Mutating a minibinder against an LpdD-like chaperone-like domain-containing protein

The site on this LpdD-like chaperone-like domain-containing protein posed a problem of mixed chemistry. Its helices presented nonpolar side chains among acids and bases, so a binder had to cover oily surface while accommodating charges of both signs. Nothing was measured: all structures and outcomes below were computed.

Target sequence: MSTKVFEVTKAGYSIKAEVTIIGKDLLIALTGGDTPHIGTITWLGKDASSDTTRFPSHHGRFHKDDVLSEVLLKQINPVLPGTCVITAGVHVNGITKEQITASFEMTEELGKDMAAWLATRDFSTEEPRYEHYHKTYQD

Starting binder, 66 residues: QSSFHLDFGSDSGGSDDERDKDELFLYMSQLKFMIESAKREPDNPASALYVRRALQRLLRFLRRIQ

Backbone model:
């Protein structure tokens, strides 16, 4: 498995995106702030459908970190080689409106960096090969 | 003045009205960001989808708090 970490800092805190490649599929952890966690899970199916589960938080409410997962998905969608799962958990104590705005900007930048990295990779090696009737085409 | 209690996984106190205002700000901000992102990226075919998803999230929230 191949793993890469991206990190951006704005407005006094950081957000990280850690991507693990499993065959053609991506497992992504989006974390940041004072208390990184797993608040939401978002997945993208092979037909561009997606869905999200939000875990419970306080007072009968649910985590809302998938607003960031959607920003990331918009950026990586054109280069997705397969299925994608994103966990998101960003918590900043006393978060300000400026810091909320920065979270979208940071996540877009992380998504652009991740998309560029994914575009440099060759996922065609995940296809089956038939050796004795066809020579392997290298070069 | 309403206090600002937003985080993406709040574990702090606050009234339901204050939390609803914070959640509204979050969804409005996401929608604005997606619209502005779409304008910056005219070549990205996903833009219309993610603008619509942000709008649908806002609308579902507004129905929930009525």
């Amino acid at each position: 498995m191949s793993t890469k970490v991206f990190e951006v800092t704005k407005a006094g805190y950081s957000i990280k995106a850690e991507v693990t490649i499993i065959g053609k599929d991506l497992l992504i952890a989006l974390t940041g702030g004072d208390t990184p966690h797993i608040g939401t899970i978002t997945w993208l199916g092979k037909d561009a459908s997606s869905d999200t589960t939000r875990f419970p938080s306080h007072h009968g409410r649910f985590h809302k970190d998938d607003v960031l997962s959607e920003v990331l998905l918009k950026q990586i969608n054109p280069v997705l080689p397969g299925t994608c799962v994103i966990t998101a958990g960003v918590h900043v104590n006393g978060i300000t409106k400026e810091q909320i705005t920065a979270s979208f900007e940071m996540t877009e930048e992380l998504g652009k960096d991740m998309a560029a990295w994914l575009a440099t990779r060759d996922f065609s090696t995940e296809e089956p090969r038939y050796e004795h009737y066809h020579k392997t085409y290298q070069d | 003045q309403s206090s600002f209690h937003l985080d993406f996984g709040s574990d702090s106190g606050g009234s339901d009205d204050e939390r609803d205002k914070d959640e509204l700000f979050l969804y409005m901000s996401q929608l604005k960001f997606m619209i502005e992102s779409a304008k910056r990226e005219p070549d990205n075919p996903a833009s219309a989808l993610y603008v619509r998803r942000a709008l649908q999230r806002l609308l579902r929230f507004l129905r929930r708090i009525q």

In the starting model, the binder's first helix lay across target Val67, Val71 and Phe104, flanked by its N-terminal loop and second helix. Each variant was made from the running best and compared with it.

Variant 1. Mutating binder glutamate 41 to tyrosine was predicted to be severely damaging. The loop residue Glu41 had formed salt bridges with target Lys74 and Lys112 and a hydrogen bond with Gln75, despite lying near the acidic Glu108. The tyrosine variant could not be placed reliably, plausibly because a bulky neutral ring cannot balance those lysines.

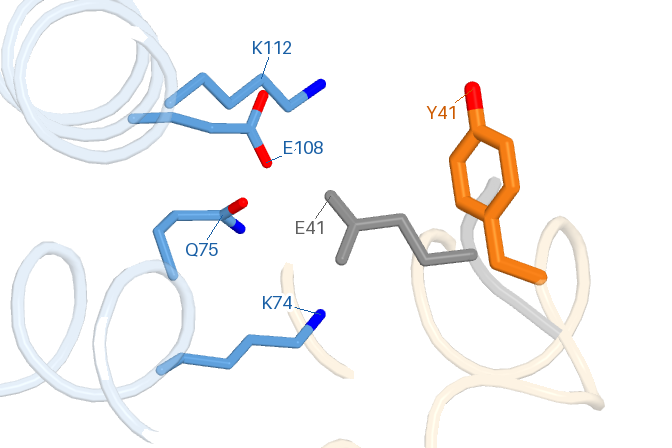
Glutamate 41 to tyrosine beside target Lys74, Gln75, Glu108 and Lys112, with the old side chain gray, the new one orange and target residues blue. Dashes in these pictures mark polar contacts in a single prediction; the discussion ignores those that don't recur across predictions.

Variant 2. Arginine 19 to glutamate was predicted to stabilize the complex. On the first helix, Arg19 had rested against target His59 and Arg61, bringing two positive charges together. Glu19 stayed against Arg61 and formed a salt bridge with it, so the gain probably came from replacing repulsion with attraction. This became the running best.

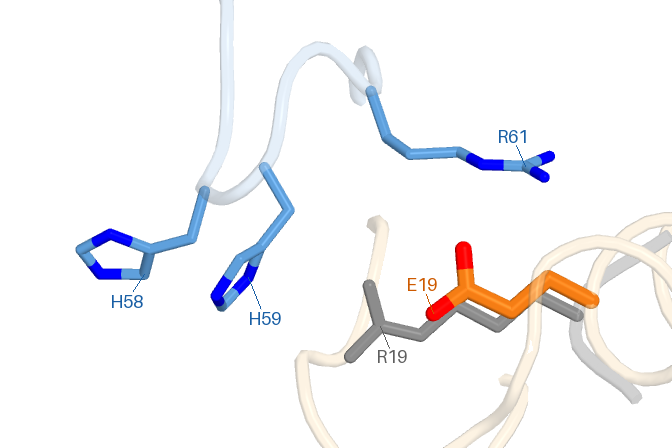
Arginine 19 to glutamate near target His58, His59 and Arg61.

Variant 3. Histidine 5 to proline, glycine 9 to phenylalanine and serine 37 to arginine together scored far below the running best. No trustworthy complex emerged. His5 and Gly9, in the N-terminal loop, had made little or no target contact, whereas Ser37 on the first helix had hydrogen-bonded to target Lys74 and Glu108. Arginine may have crowded that spot, though the loop mutations could also have been responsible.

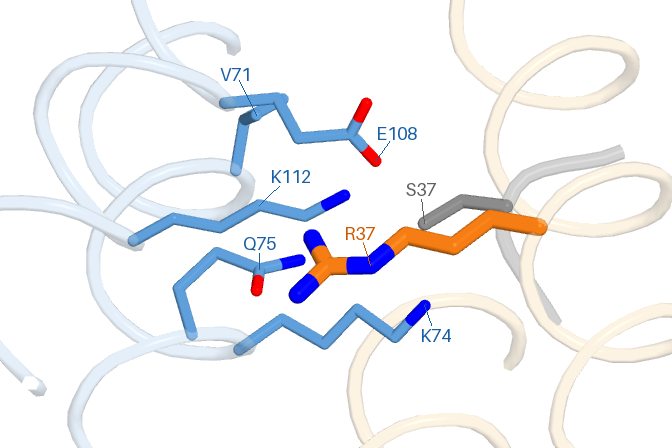
Serine 37 to arginine among target Val71, Lys74, Gln75, Glu108 and Lys112.

Variant 4. The calculation strongly disfavored glutamate 19 to leucine, arginine 40 to valine and glutamate 41 to methionine in combination. The original side chains had formed salt bridges: Glu19 with target Arg61, Arg40 with Glu108, and Glu41 with Lys74 and Lys112. Nonpolar replacements could supply none of these, which may explain why the binder found no reliable placement.

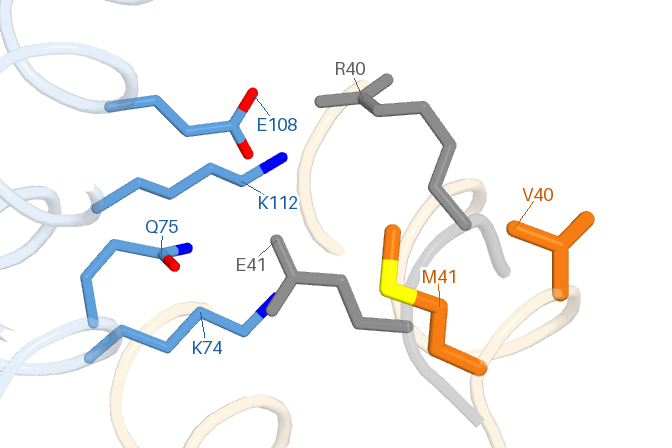
Glutamate 41 to methionine and arginine 40 to valine near target Lys74, Gln75, Glu108 and Lys112.

Variant 5. Leucine 6 to aspartate, serine 37 to tyrosine and tyrosine 50 to glutamate were jointly predicted to be highly deleterious. Leu6 had touched target Lys64 and Ile100, while Tyr50 on the second helix had lain along Glu70, Leu73 and Lys74. The new binding mode was uncertain. Acids on nonpolar surface and a large ring in place of the small Ser37 were all plausible liabilities.

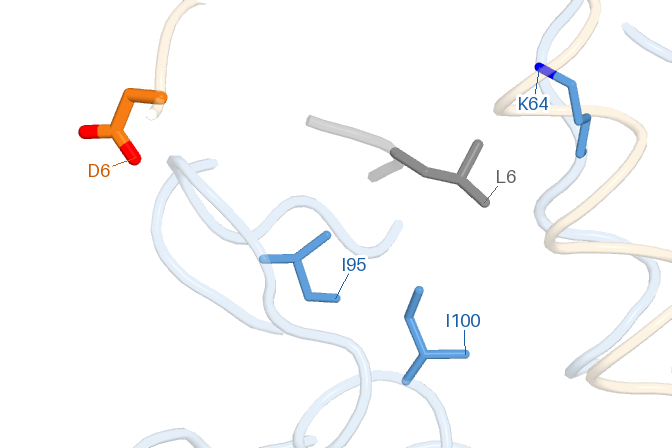
Leucine 6 to aspartate beside target Lys64, Ile95 and Ile100.

Variant 6. Combining aspartate 7 to glycine, serine 47 to lysine and tyrosine 50 to leucine was predicted to destabilize the complex greatly. The model gave no dependable arrangement. Asp7 had only grazed target Asp65 and Ile95, and Ser47 only Lys74, so losing the broad Tyr50 ring was one suspect. Repulsion between the new Lys47 and target Lys74 was another.

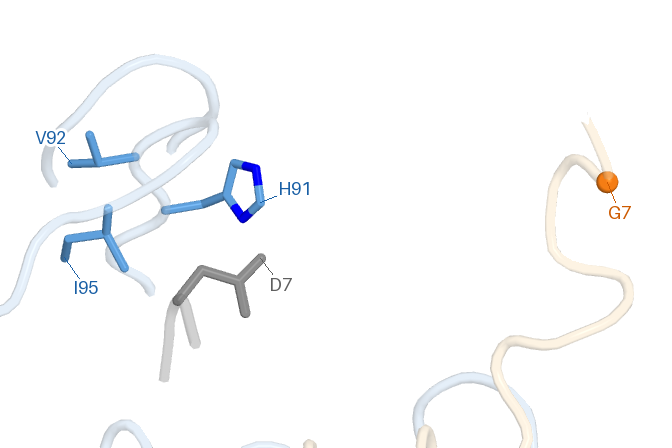
Aspartate 7 to glycine near target His91, Val92 and Ile95.

Variant 7. With leucine 26 to histidine, phenylalanine 33 to serine and asparagine 44 to serine, the binder scored far below the running best. On the first helix, Leu26 had covered target Lys64 and Val67, and Phe33 had spanned Val71, Phe104, Glu105 and Glu108. The loop residue Asn44 had hydrogen-bonded to the Lys74 backbone. No credible complex formed, probably in part because polar replacements stripped away nonpolar contact.

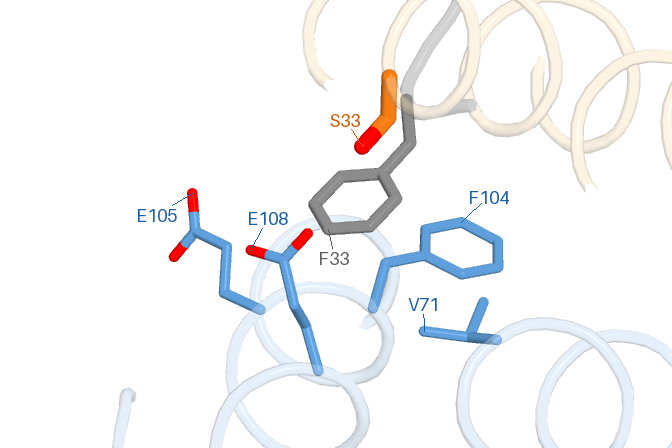
Phenylalanine 33 to serine against target Val71, Phe104, Glu105 and Glu108.

Variant 8. Glutamate 19 to aspartate, aspartate 20 to threonine and glutamate 23 to lysine, taken together, were predicted to be very damaging. Each original acid had paired with target Arg61, and Glu23 had also touched Lys64. The variant's position was unresolved. Shortening one acid, neutralizing another and putting lysine beside two target bases likely spoiled the charge match.

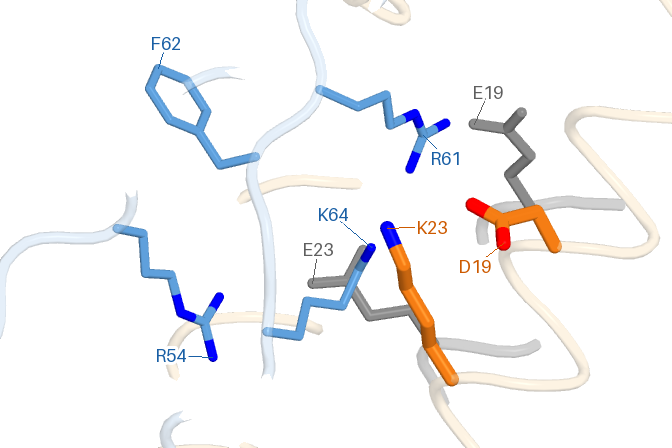
Glutamate 23 to lysine and glutamate 19 to aspartate near target Arg54, Arg61, Phe62 and Lys64.

Variant 9. Phenylalanine 8 to leucine was predicted to be neutral. From the N-terminal loop, Phe8 had reached target Asp65, Val67, Leu68, Val90 and Ile95, whereas Leu8 met only Lys64. The contacts did not explain why this loss cost so little. The running best kept Phe8.

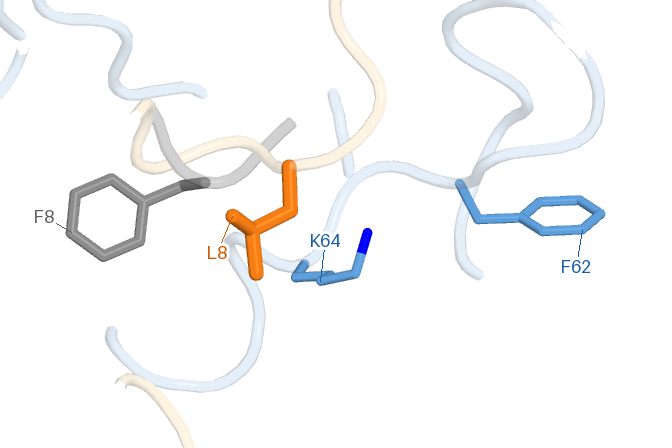
Phenylalanine 8 to leucine near target Phe62 and Lys64.

Variant 10. The set of serine 3 to threonine, glutamate 23 to asparagine and arginine 53 to leucine was heavily disfavored by the calculation. Ser3 had no lasting target contact. Glu23, however, had paired with target Arg61, and Arg53 on the second helix had formed a salt bridge with Glu70 and a hydrogen bond with Ser50. Removing charges from both helices may be why no convincing complex appeared.

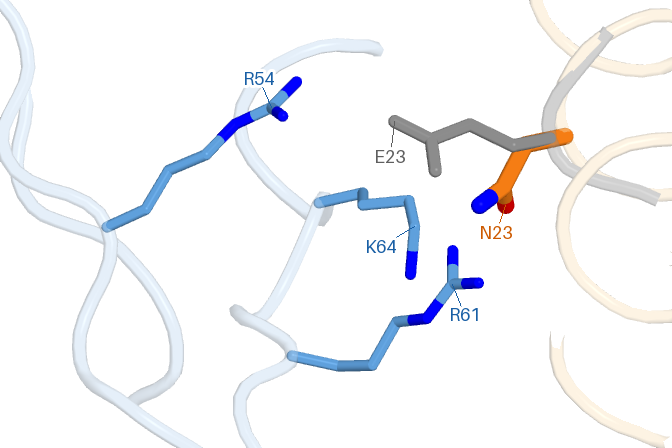
Glutamate 23 to asparagine beside target Arg54, Arg61 and Lys64.

Variant 11. Phenylalanine 8 to leucine, glutamine 30 to methionine and alanine 46 to valine were together predicted to be advantageous. Leu8 made no persistent target contact. On the first helix, Met30 gave up the glutamine's hydrogen bond to the target Val67 backbone but lay against Glu70 as well as Val67 and Phe104. Between the helices, Val46 extended alanine's contact with target Asn77 to Lys74 and Pro78, and binder Tyr50 gained a hydrogen bond to Asn77. Since Leu8 alone had been neutral, fuller nonpolar contact from Met30, Val46 or both seemed the likeliest cause. All three mutations entered the running best.

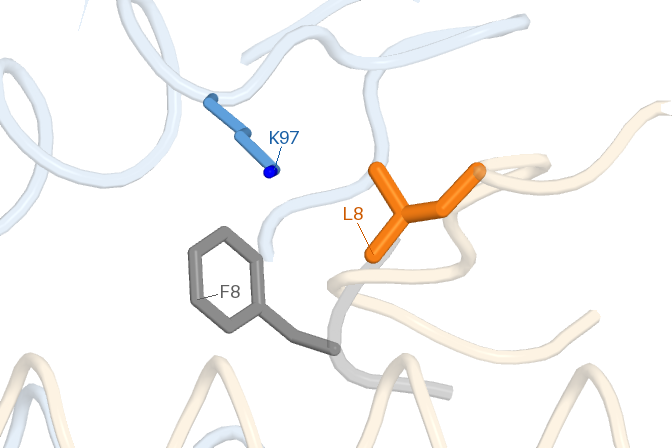
Phenylalanine 8 to leucine, shown with target Lys97.

Variant 12. Serine 3 to glutamate, leucine 6 to glycine and serine 37 to arginine were collectively predicted to be strongly deleterious. Position 3 still made no stable contact, and Gly6 merely brushed the target around Ile95, where Leu6 had covered Ile95 and Ile100. Arg37 traded the serine's hydrogen bonds for a salt bridge to target Glu108, while binder Arg40 lost its own bridge to that residue and Glu41 lost its bond to Gln75. New contacts from binder Glu23 and Ser29 apparently did not compensate.

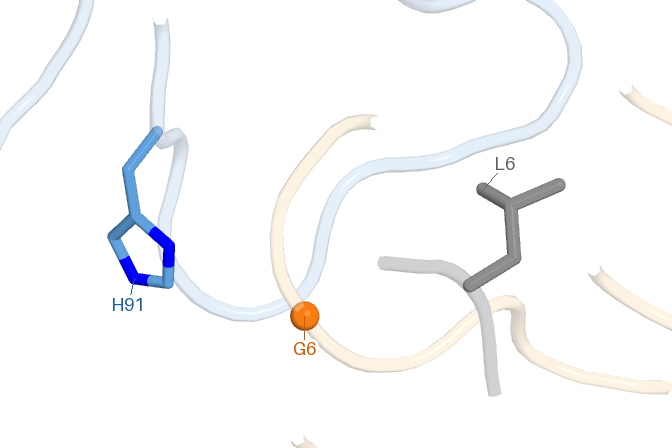
Leucine 6 to glycine, shown with target His91.

Variant 13. Proline 45 to tyrosine was predicted to be tolerated, with no real change. Both residues touched target Pro78 from the loop between the helices, and the larger ring found no further partner. Pro45 was retained.

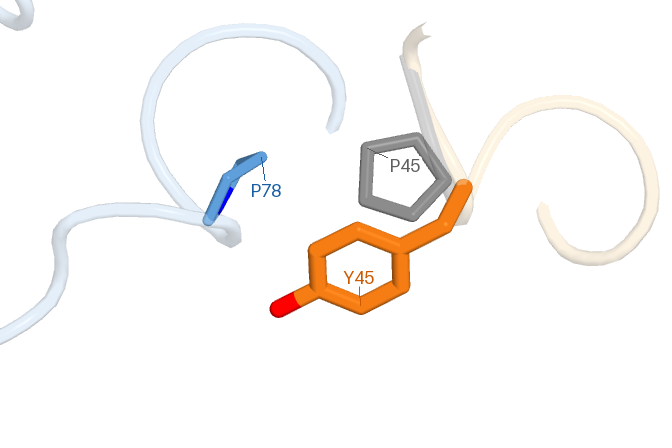
Proline 45 to tyrosine beside target Pro78.

Variant 14. Glutamate 19 to valine, phenylalanine 25 to leucine and arginine 57 to methionine together scored about level with the running best. Val19 still touched target Arg61, but the salt bridges to it from binder positions 19, 20 and 23 disappeared, as did Glu19's hydrogen bond to target His58. Leu25 kept target Lys97 but lost Ile100. On the second helix, Met57 exchanged salt bridges with target Asp66 and Glu70 for contact with Val67 and removed a like charge near Arg54, perhaps offsetting the losses. The result suggested that avoiding repulsion at position 19 might matter more than pairing. None of these mutations was kept.

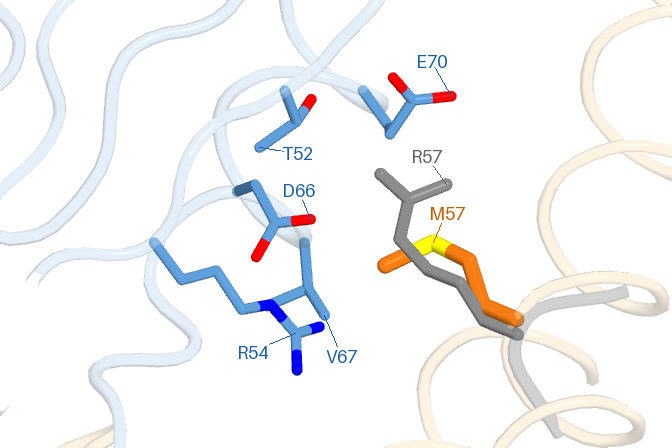
Arginine 57 to methionine among target Thr52, Arg54, Asp66, Val67 and Glu70.

Variant 15. The calculation disfavored phenylalanine 4 to glutamine, glutamate 19 to aspartate and arginine 53 to methionine as a group. Gln4 lost the ring's light contact with target Ile95 and Ile100, and the shorter Asp19 no longer engaged His58 or Arg61. Met53 touched target Ser49 in place of bonding to Ser50 and Glu70. The binder shifted, gaining contacts with target Ala48 but losing bonds from its Asp16 and Asp20 to Arg61 and from Ser37 to Lys74, so the penalty seemed spread across the interface.

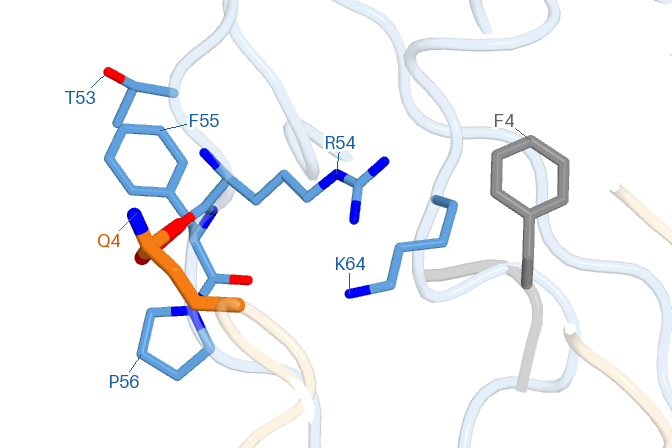
Phenylalanine 4 to glutamine, shown with target Thr53, Arg54, Phe55, Pro56 and Lys64.

Variant 16. Histidine 5 to tyrosine, leucine 6 to phenylalanine and methionine 30 to glutamine were jointly predicted to destabilize the complex sharply. Tyr5 and Phe6 kept their predecessors' partners, target Ile95 and Ile100. Gln30 regained its hydrogen bond to the Val67 backbone but lost Glu70, and binder Asp16 and Glu19 lost hydrogen bonds to target Arg61 and His58. The direction was consistent with a preference for Met30, but these modest changes did not explain the size of the drop.

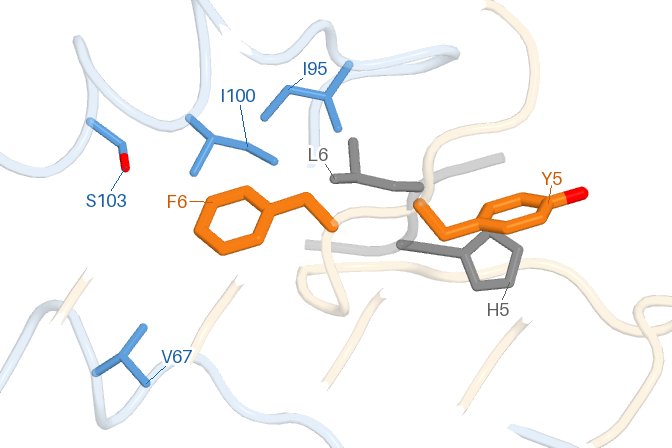
Leucine 6 to phenylalanine and histidine 5 to tyrosine near target Val67, Ile95, Ile100 and Ser103.

The best design overall was variant 11, carrying Leu8, Glu19, Met30 and Val46. It scored far above the starting binder, and its interface was predicted with confidence.

Final binder: QSSFHLDLGSDSGGSDDEEDKDELFLYMSMLKFMIESAKREPDNPVSALYVRRALQRLLRFLRRIQ

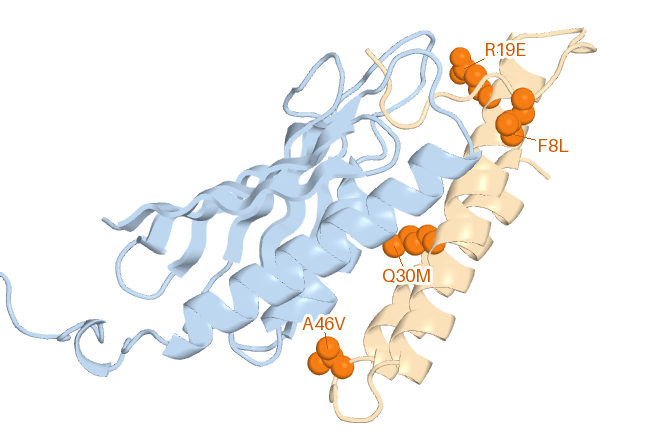
The whole final complex, with the target pale blue, the binder pale orange and side chains that differ from the start as orange spheres.

The predictions favored a nonpolar center, with binder Leu26, Met30, Phe33 and Met34 over target Val67, Val71 and Phe104. Beside it, Leu6 covered target Ile95 and Ile100, while Val46 and Tyr50 met the stretch from Glu70 to Pro78. Around this center they favored matched charges: acids at binder positions 16, 19, 20 and 23 facing target Arg61, Glu41 facing Lys74 and Lys112, and Arg40 and Arg53 facing Glu108 and Glu70, with a small hydrogen-bonding residue at 37. Positions 8 and 45 accepted the substitutions tried.

Single mutations argued against arginine at binder position 19 and tyrosine at 41. Less certainly, because the evidence came from combined mutations, the predictions also disfavored bulk at 37, lysine at 23, polar replacements at 26 and 33, and losing the leucine at 6 or the tyrosine at 50.